Researcher: The target is phosphoribosyl-ATP pyrophosphatase, with this sequence: MAFLTELEAVIRSRRTATGAKSYTKTLFNRGTPYIAQKVGEEAVELVIAAVQGDKARIVSEAADLMYHLLVLLEANDLSLADLASELAARHN

The starting minibinder is: SEEREELKRHTRNLIDYVERKEDKGLREIDDNMRAQIRAIRRAARGGSRRARRRARRLIRRARRTAKRQKRVLRQILDNMIDSLEALLDSL

Structure prediction before any mutation:
């Protein structure tokens, strides 16, 4: 969790960064429909890895999915804290 | 509108991606199965009757596993495509 919070801060800083382009900045420039496409793509990759029981690939694809999820949240002015609050509300 | 057209375009792109990855994933499952069978046969080459019987059992298991994996993969990804196509139709 601590690293995910740090990653969120890095992503947020990349949204407003000037200078050399980054993949993250490109995602923000392309906008929400494109970012959502990338989230779907990583989810598909994770499904393929999971069906095959490829643990290392599961971790790598899940990391890619998490990264793009954080970008999607940031692009819509939402945060990891908003996600945590929603999950906490569902917990019995 | 421009945003609606963007959403349509990216939805279509995702459908195409899922279709391509379904095909690739099904091939990967078969390729992994075939590699596993080759390894089982190599290990049993020149072996005892007991070793050859074990090899046949392992090969049958590998085939059943691949069949199950492909069935699950198709089910998941075909449902995903159907959902995305419904979204596209609603835009």
């Amino acid at each position: 969790m601590a690293f995910l919070t740090e990653l969120e801060a890095v992503i947020r800083s990349r949204r407003t960064a000037t200078g050399a382009k980054s993949y993250t900045k490109t995602l923000f420039n392309r906008g929400t429909p494109y970012i959502a496409q990338k989230v779907g793509e990583e989810a598909v990759e994770l499904v393929i890895a999971a069906v095959q029981g490829d643990k290392a690939r599961i971790v790598s694809e899940a990391a890619d999915l998490m990264y793009h999820l954080l970008v999607l949240l940031e692009a819509n002015d939402l945060s990891l804290a908003d996600l945590a609050s929603e999950l906490a509300a569902r917990h019995n | 509108s421009e945003e609606r057209e963007e959403l349509k375009r990216h939805t279509r792109n995702l459908i195409d991606y899922v279709e391509r990855k379904e095909d690739k994933g099904l091939r990967e499952i078969d390729d992994n199965m075939r590699a596993q069978i080759r390894a089982i046969r190599r290990a049993a080459r020149g072996g005892s009757r007991r070793a050859r019987r074990r090899a046949r059992r392992l090969i049958r298991r590998a085939r059943r596993t691949a069949k199950r994996q492909k069935r699950v993969l198709r089910q998941i990804l075909d449902n995903m495509i159907d959902s995305l196509e419904a979204l596209l139709d609603s835009l």

Modeller: All structures and binding effects here are predictions, so experiments might show something different.

Researcher: Does mutating the binder's Glu6 to Met, Lys21 to Arg and Gln69 to Leu make the complex less stable?

Modeller: No, predicted stability is about the same. Met6 settles against target Pro33, Arg21 reaches target Ile48, and Leu69 still meets target Val51. Losses elsewhere, including binder Glu28's salt bridge to target Arg57, may offset the gains. The starting design remains the reference.

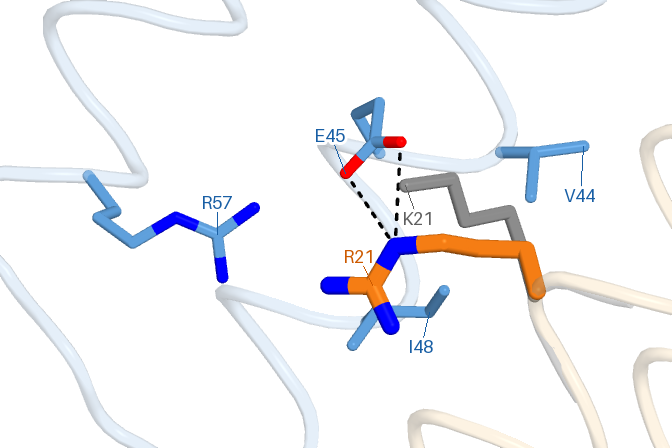
Lys21 to Arg, with the old side chain gray, the new one orange, and target Val44, Glu45, Ile48 and Arg57 blue. The close-ups each come from a single predicted structure, whose polar contacts are dashed; some don't hold up in repeat predictions, and the text doesn't count them.

Researcher: What happens to binding with Lys21 to Met?

Modeller: Predicted binding stays put. Methionine gives up the salt bridge to target Glu45 but touches target Ile48 as well as Val44, so nonpolar contact may compensate.

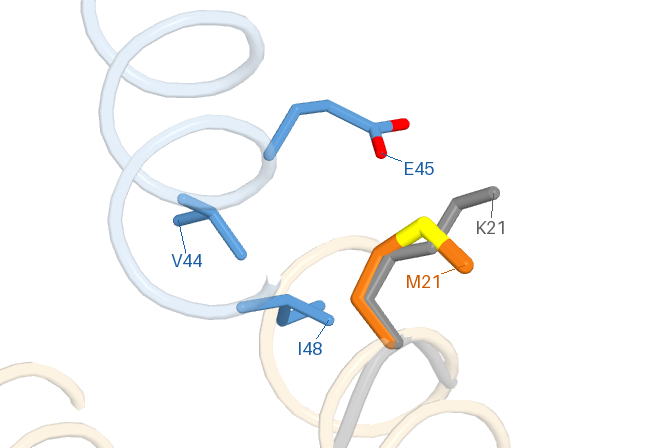
Lys21 to Met beside target Val44, Glu45 and Ile48.

Researcher: Rate Lys21 to Met, Glu28 to Ile and Val72 to Asn together.

Modeller: Very harmful, by prediction, with no reliable bound arrangement. Isoleucine cannot reproduce Glu28's polar bonds to target Gln52 and Arg57, and asparagine adds polarity near target Val51. Met21 is tolerated alone, but the other two effects cannot be separated.

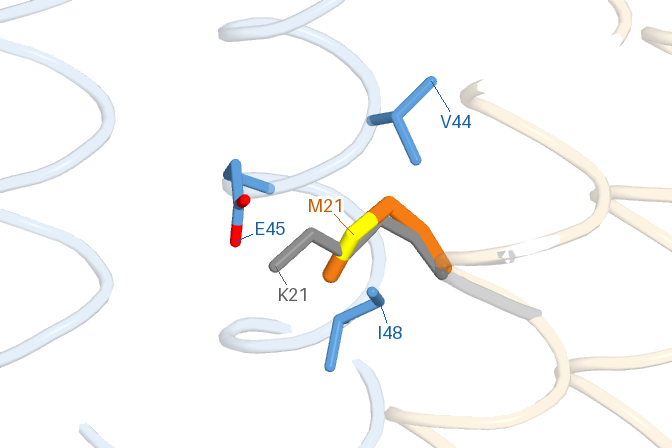
Lys21 to Met with target Val44, Glu45 and Ile48.

Researcher: Would skipping Lys21 to Arg on its own mean missing a better binder?

Modeller: Yes, it is predicted to bind better and becomes the reference. Arginine keeps the contact with target Val44 and the salt bridge to target Glu45 while extending to target Ile48. That reach may outweigh its proximity to positive target Arg57 and some lost contacts nearby. Its companions in the first variant apparently mask the benefit.

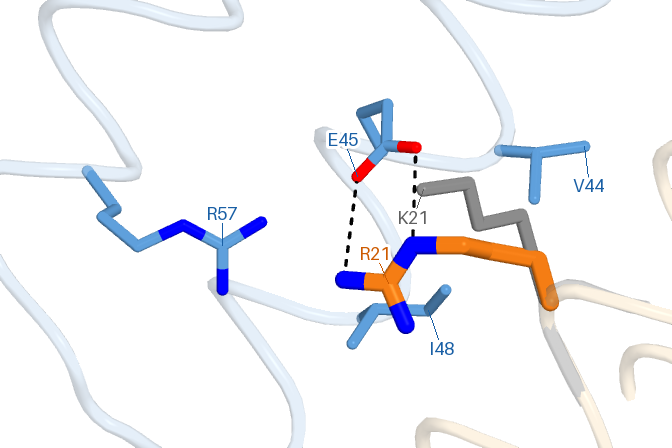
Lys21 to Arg among target Val44, Glu45, Ile48 and Arg57.

Researcher: Could Leu14 to Asn boost affinity?

Modeller: No, predicted binding falls. Leucine lies against target Gly40 and Glu41, whereas asparagine turns to hydrogen-bond with the backbone of target Gln37. Glycine leaves a shallow hollow on a helix, which leucine probably covers better.

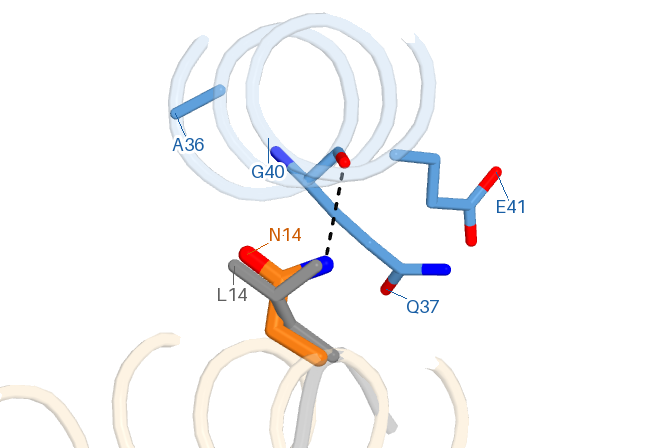
Leu14 to Asn facing target Ala36, Gln37, Gly40 and Glu41.

Researcher: Does Met33 to Arg match, exceed or fall short of the reference?

Modeller: It roughly matches it in modelled binding and is not kept. Neither side chain makes lasting contact with the target.

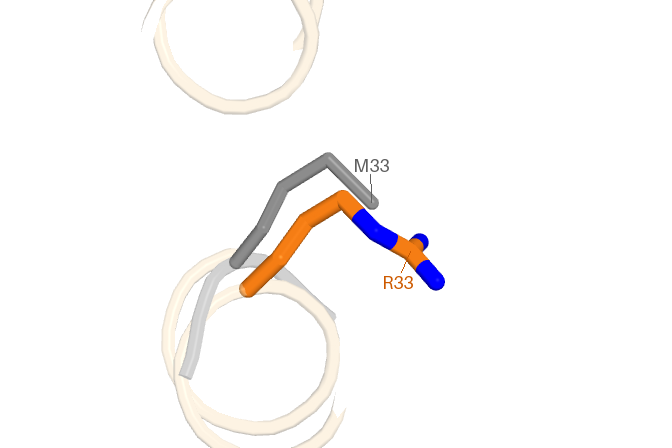
Met33 to Arg, with no target residue near enough to draw.

Researcher: Do Glu6 to Gln, Leu14 to Met and Arg21 to Ser destabilize the complex?

Modeller: Yes, predicted stability drops sharply, and no convincing binding geometry emerges. Serine is probably too short to replace arginine against target Val44, Glu45 and Ile48, but this variant cannot single out one mutation.

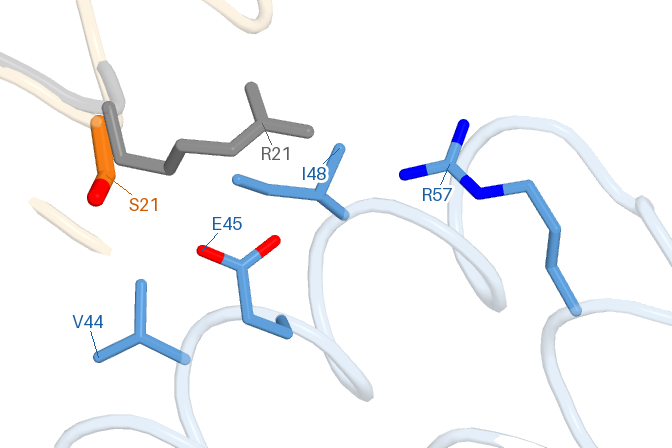
Arg21 to Ser near target Val44, Glu45, Ile48 and Arg57.

Researcher: Suppose the mutation is Arg21 to Phe. What happens?

Modeller: Predicted binding decreases greatly. The ring touches target Glu45 and Ile48 but loses target Val44 and the salt bridge. Since methionine matches lysine without that bridge, the likelier problem is a rigid ring where a flexible chain fits.

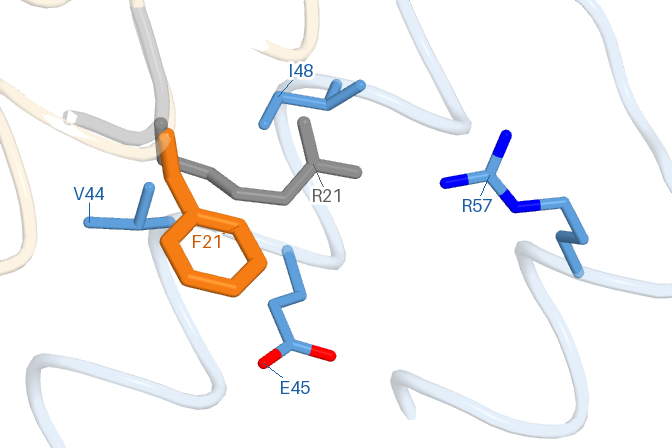
Arg21 to Phe beside target Val44, Glu45, Ile48 and Arg57.

Researcher: How would you rate Leu73 to Asn?

Modeller: Harmful, according to the prediction. Leucine rests on target Ile48 and Val51, which asparagine only grazes. A shorter, polar side chain seems poorly suited to this hydrophobic patch.

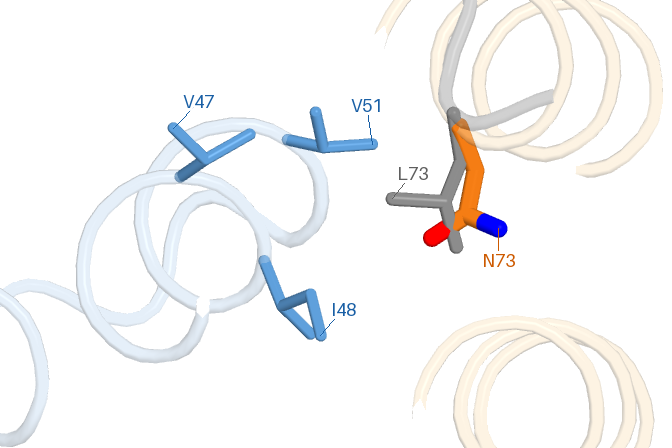
Leu73 to Asn opposite target Val47, Ile48 and Val51.

Researcher: If I leave out Leu14 to Met alone, do I miss a better binder?

Modeller: No, computed binding declines steeply. Methionine meets target Gly40 and Glu41 just as leucine does, so the contacts don't explain it. Leucine's branched shape may matter.

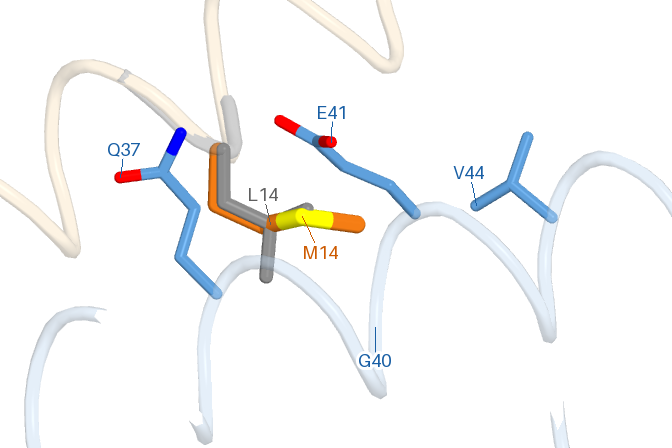
Leu14 to Met with target Gln37, Gly40, Glu41 and Val44.

Researcher: Could Gly25 to Asn strengthen binding?

Modeller: No, it is expected to weaken it greatly. Glycine hardly reaches target Gln52, while asparagine hydrogen-bonds to it and touches target Ile48. However, binder Arg21 loses its packing against target Val44 and Glu45, and binder Glu28 its bond to target Gln52. The added side chain may crowd its neighbours.

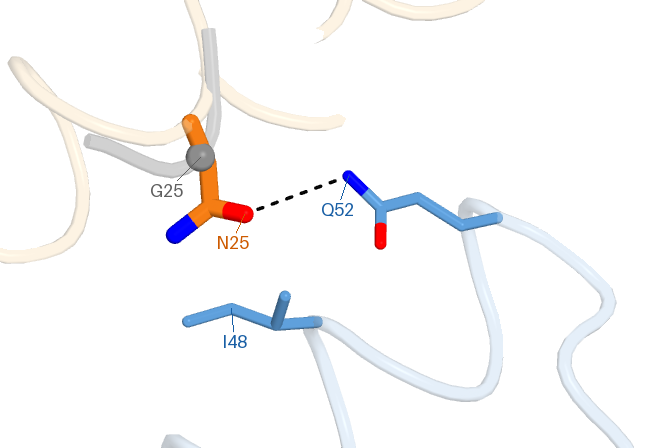
Gly25 to Asn beside target Ile48 and Gln52.

Researcher: Where does His10 to Ile stand against the reference?

Modeller: Its predicted binding falls far short. Histidine lies against target Pro33 and Tyr34 and hydrogen-bonds to target Gln37. Isoleucine, with neither a ring nor polar side-chain atoms, keeps only the proline contact.

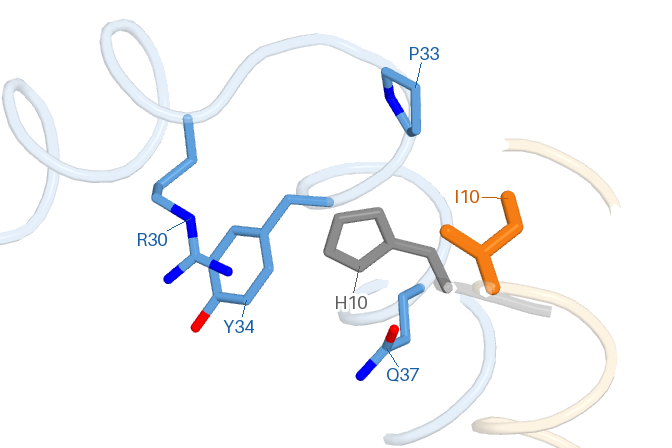
His10 to Ile among target Arg30, Pro33, Tyr34 and Gln37.

Researcher: Does Gln69 to His make association less stable?

Modeller: Yes, much less stable in the model. Both residues touch target Val51, but in the reference glutamine also hydrogen-bonds to its backbone. That bond disappears, along with binder Glu28's bond to target Gln52, perhaps because the ring fits awkwardly.

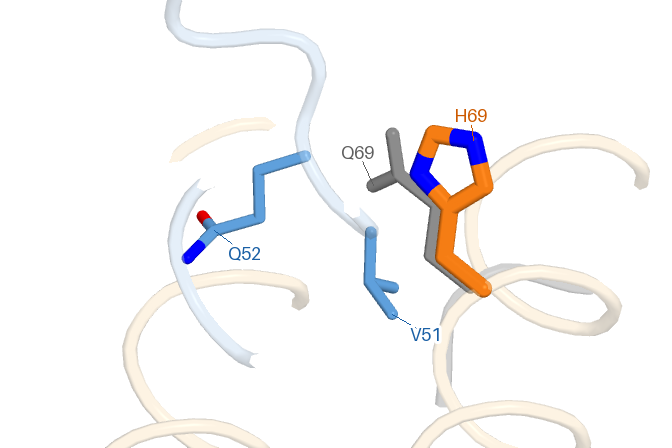
Gln69 to His near target Val51 and Gln52.

Researcher: What does Leu7 to Phe do to binding?

Modeller: Predicted binding increases, and Phe7 joins Arg21 in the reference. Like leucine, phenylalanine sits on target Pro33, which binder Glu6 now also contacts. Aromatic faces often stack well against proline, which may explain the gain.

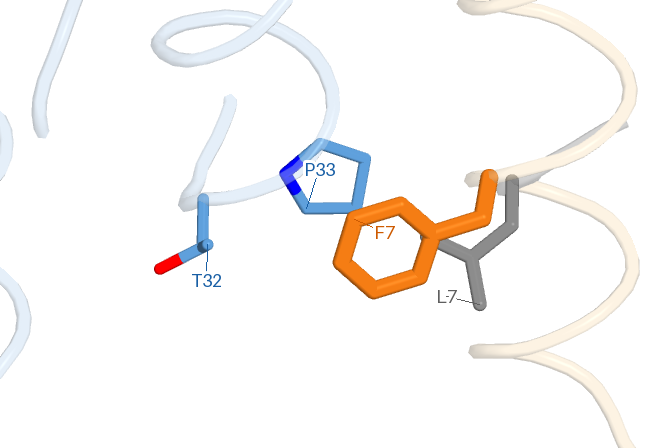
Leu7 to Phe beside target Thr32 and Pro33.

Researcher: Rate His10 to Phe for binding.

Modeller: Very harmful, the prediction says. Phenylalanine still covers target Pro33 and Tyr34 and touches target Gln37, but cannot hydrogen-bond to it. Together with the isoleucine variant, this suggests histidine's polar bond matters.

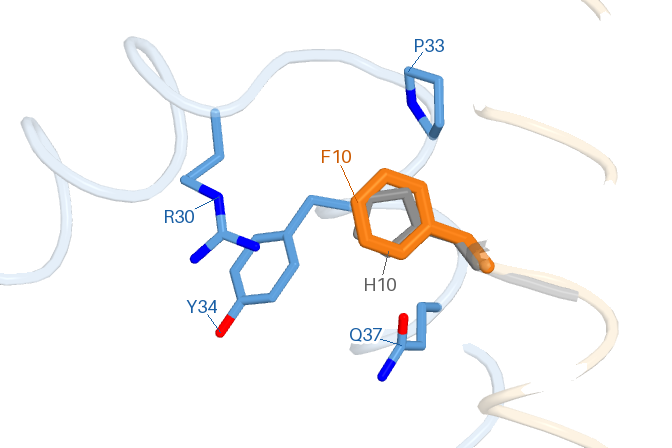
His10 to Phe with target Arg30, Pro33, Tyr34 and Gln37.

Researcher: Would dropping Leu14 to Glu mean overlooking a better binder?

Modeller: No, modelled binding is far weaker. Glutamate keeps the contact with target Gly40 and bonds to the backbone of target Glu41, but brings two negative charges together. Repulsion and the cost of shedding water probably outweigh the new bond.

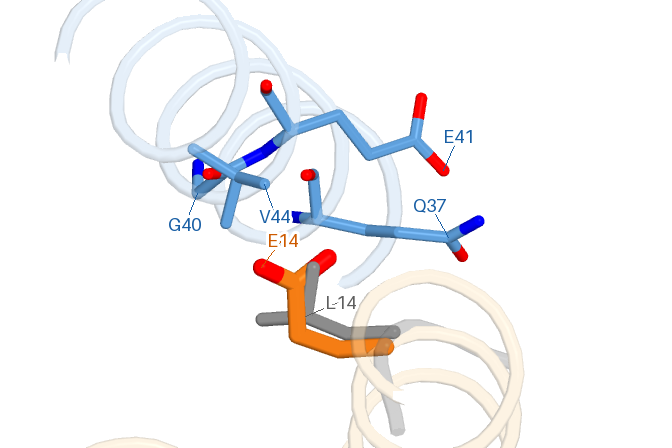
Leu14 to Glu facing target Gln37, Gly40, Glu41 and Val44.

Researcher: Could Asn13 to Gly raise affinity?

Modeller: No, predicted affinity stays level, so the reference stands. Either residue only brushes target Gln37, leaving little contact to lose.

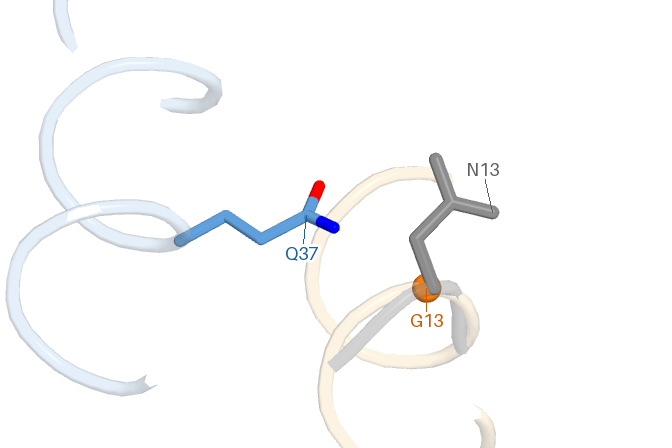
Asn13 to Gly near target Gln37.

Researcher: Does combining Tyr17 to Trp, Arg49 to Phe and Met80 to Phe match, exceed or fall short of the reference?

Modeller: It exceeds it in predicted binding, and all three are kept. Trp17 still covers target Glu41 and Val44, trading tyrosine's hydrogen bond to target Glu45 for packing. Phe80 replaces methionine against target Val44, which gains binder Val18 and Leu77 as neighbours while losing binder Arg21. Binder position 49 has no persistent target contact either way. Fuller burial of the valine may help, but no single mutation can take the credit.

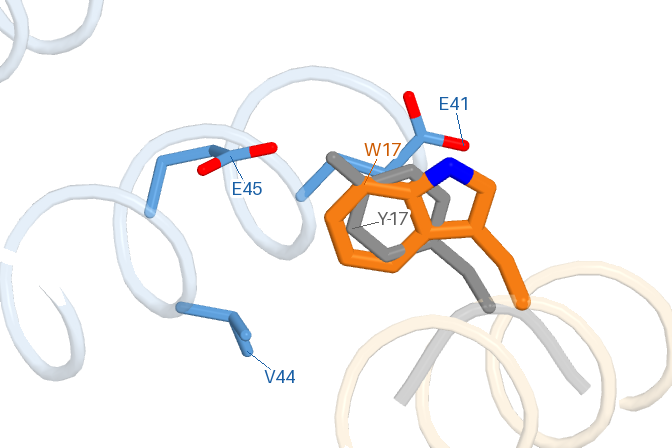
Tyr17 to Trp beside target Glu41, Val44 and Glu45.

Researcher: Which design is best overall?

Modeller: The one carrying Leu7 to Phe, Tyr17 to Trp, Lys21 to Arg, Arg49 to Phe and Met80 to Phe. It has a confidently modelled interface and is predicted to bind far better than the start.

Its sequence is: SEEREEFKRHTRNLIDWVERREDKGLREIDDNMRAQIRAIRRAARGGSFRARRRARRLIRRARRTAKRQKRVLRQILDNFIDSLEALLDSL

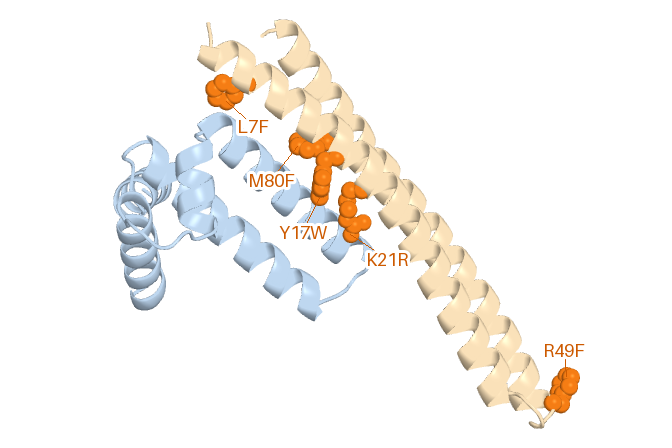
The final complex, with the target pale blue, the binder pale orange and the mutated side chains as orange spheres.

Researcher: What does this target want from a binder?

Modeller: The predictions favor hydrophobic cover for target Val44, Val47, Ile48 and Val51, supplied by binder Trp17, Val18, Leu73, Ile76, Leu77 and Phe80. They also favor an aromatic ring at binder position 7 against target Pro33, and leucine at 14 over target Gly40. The preferred polar partners are binder His10 for target Gln37, binder Gln69 for the backbone of target Val51, and a long, flexible arginine at 21 spanning target Glu45 and Ile48.

On the binder, they argue against replacing Leu14 even with methionine, removing His10's hydrogen bond, putting rings at 21 or 69, crowding position 25 or making 73 polar. An added contact seems worthwhile only when it outweighs what it displaces.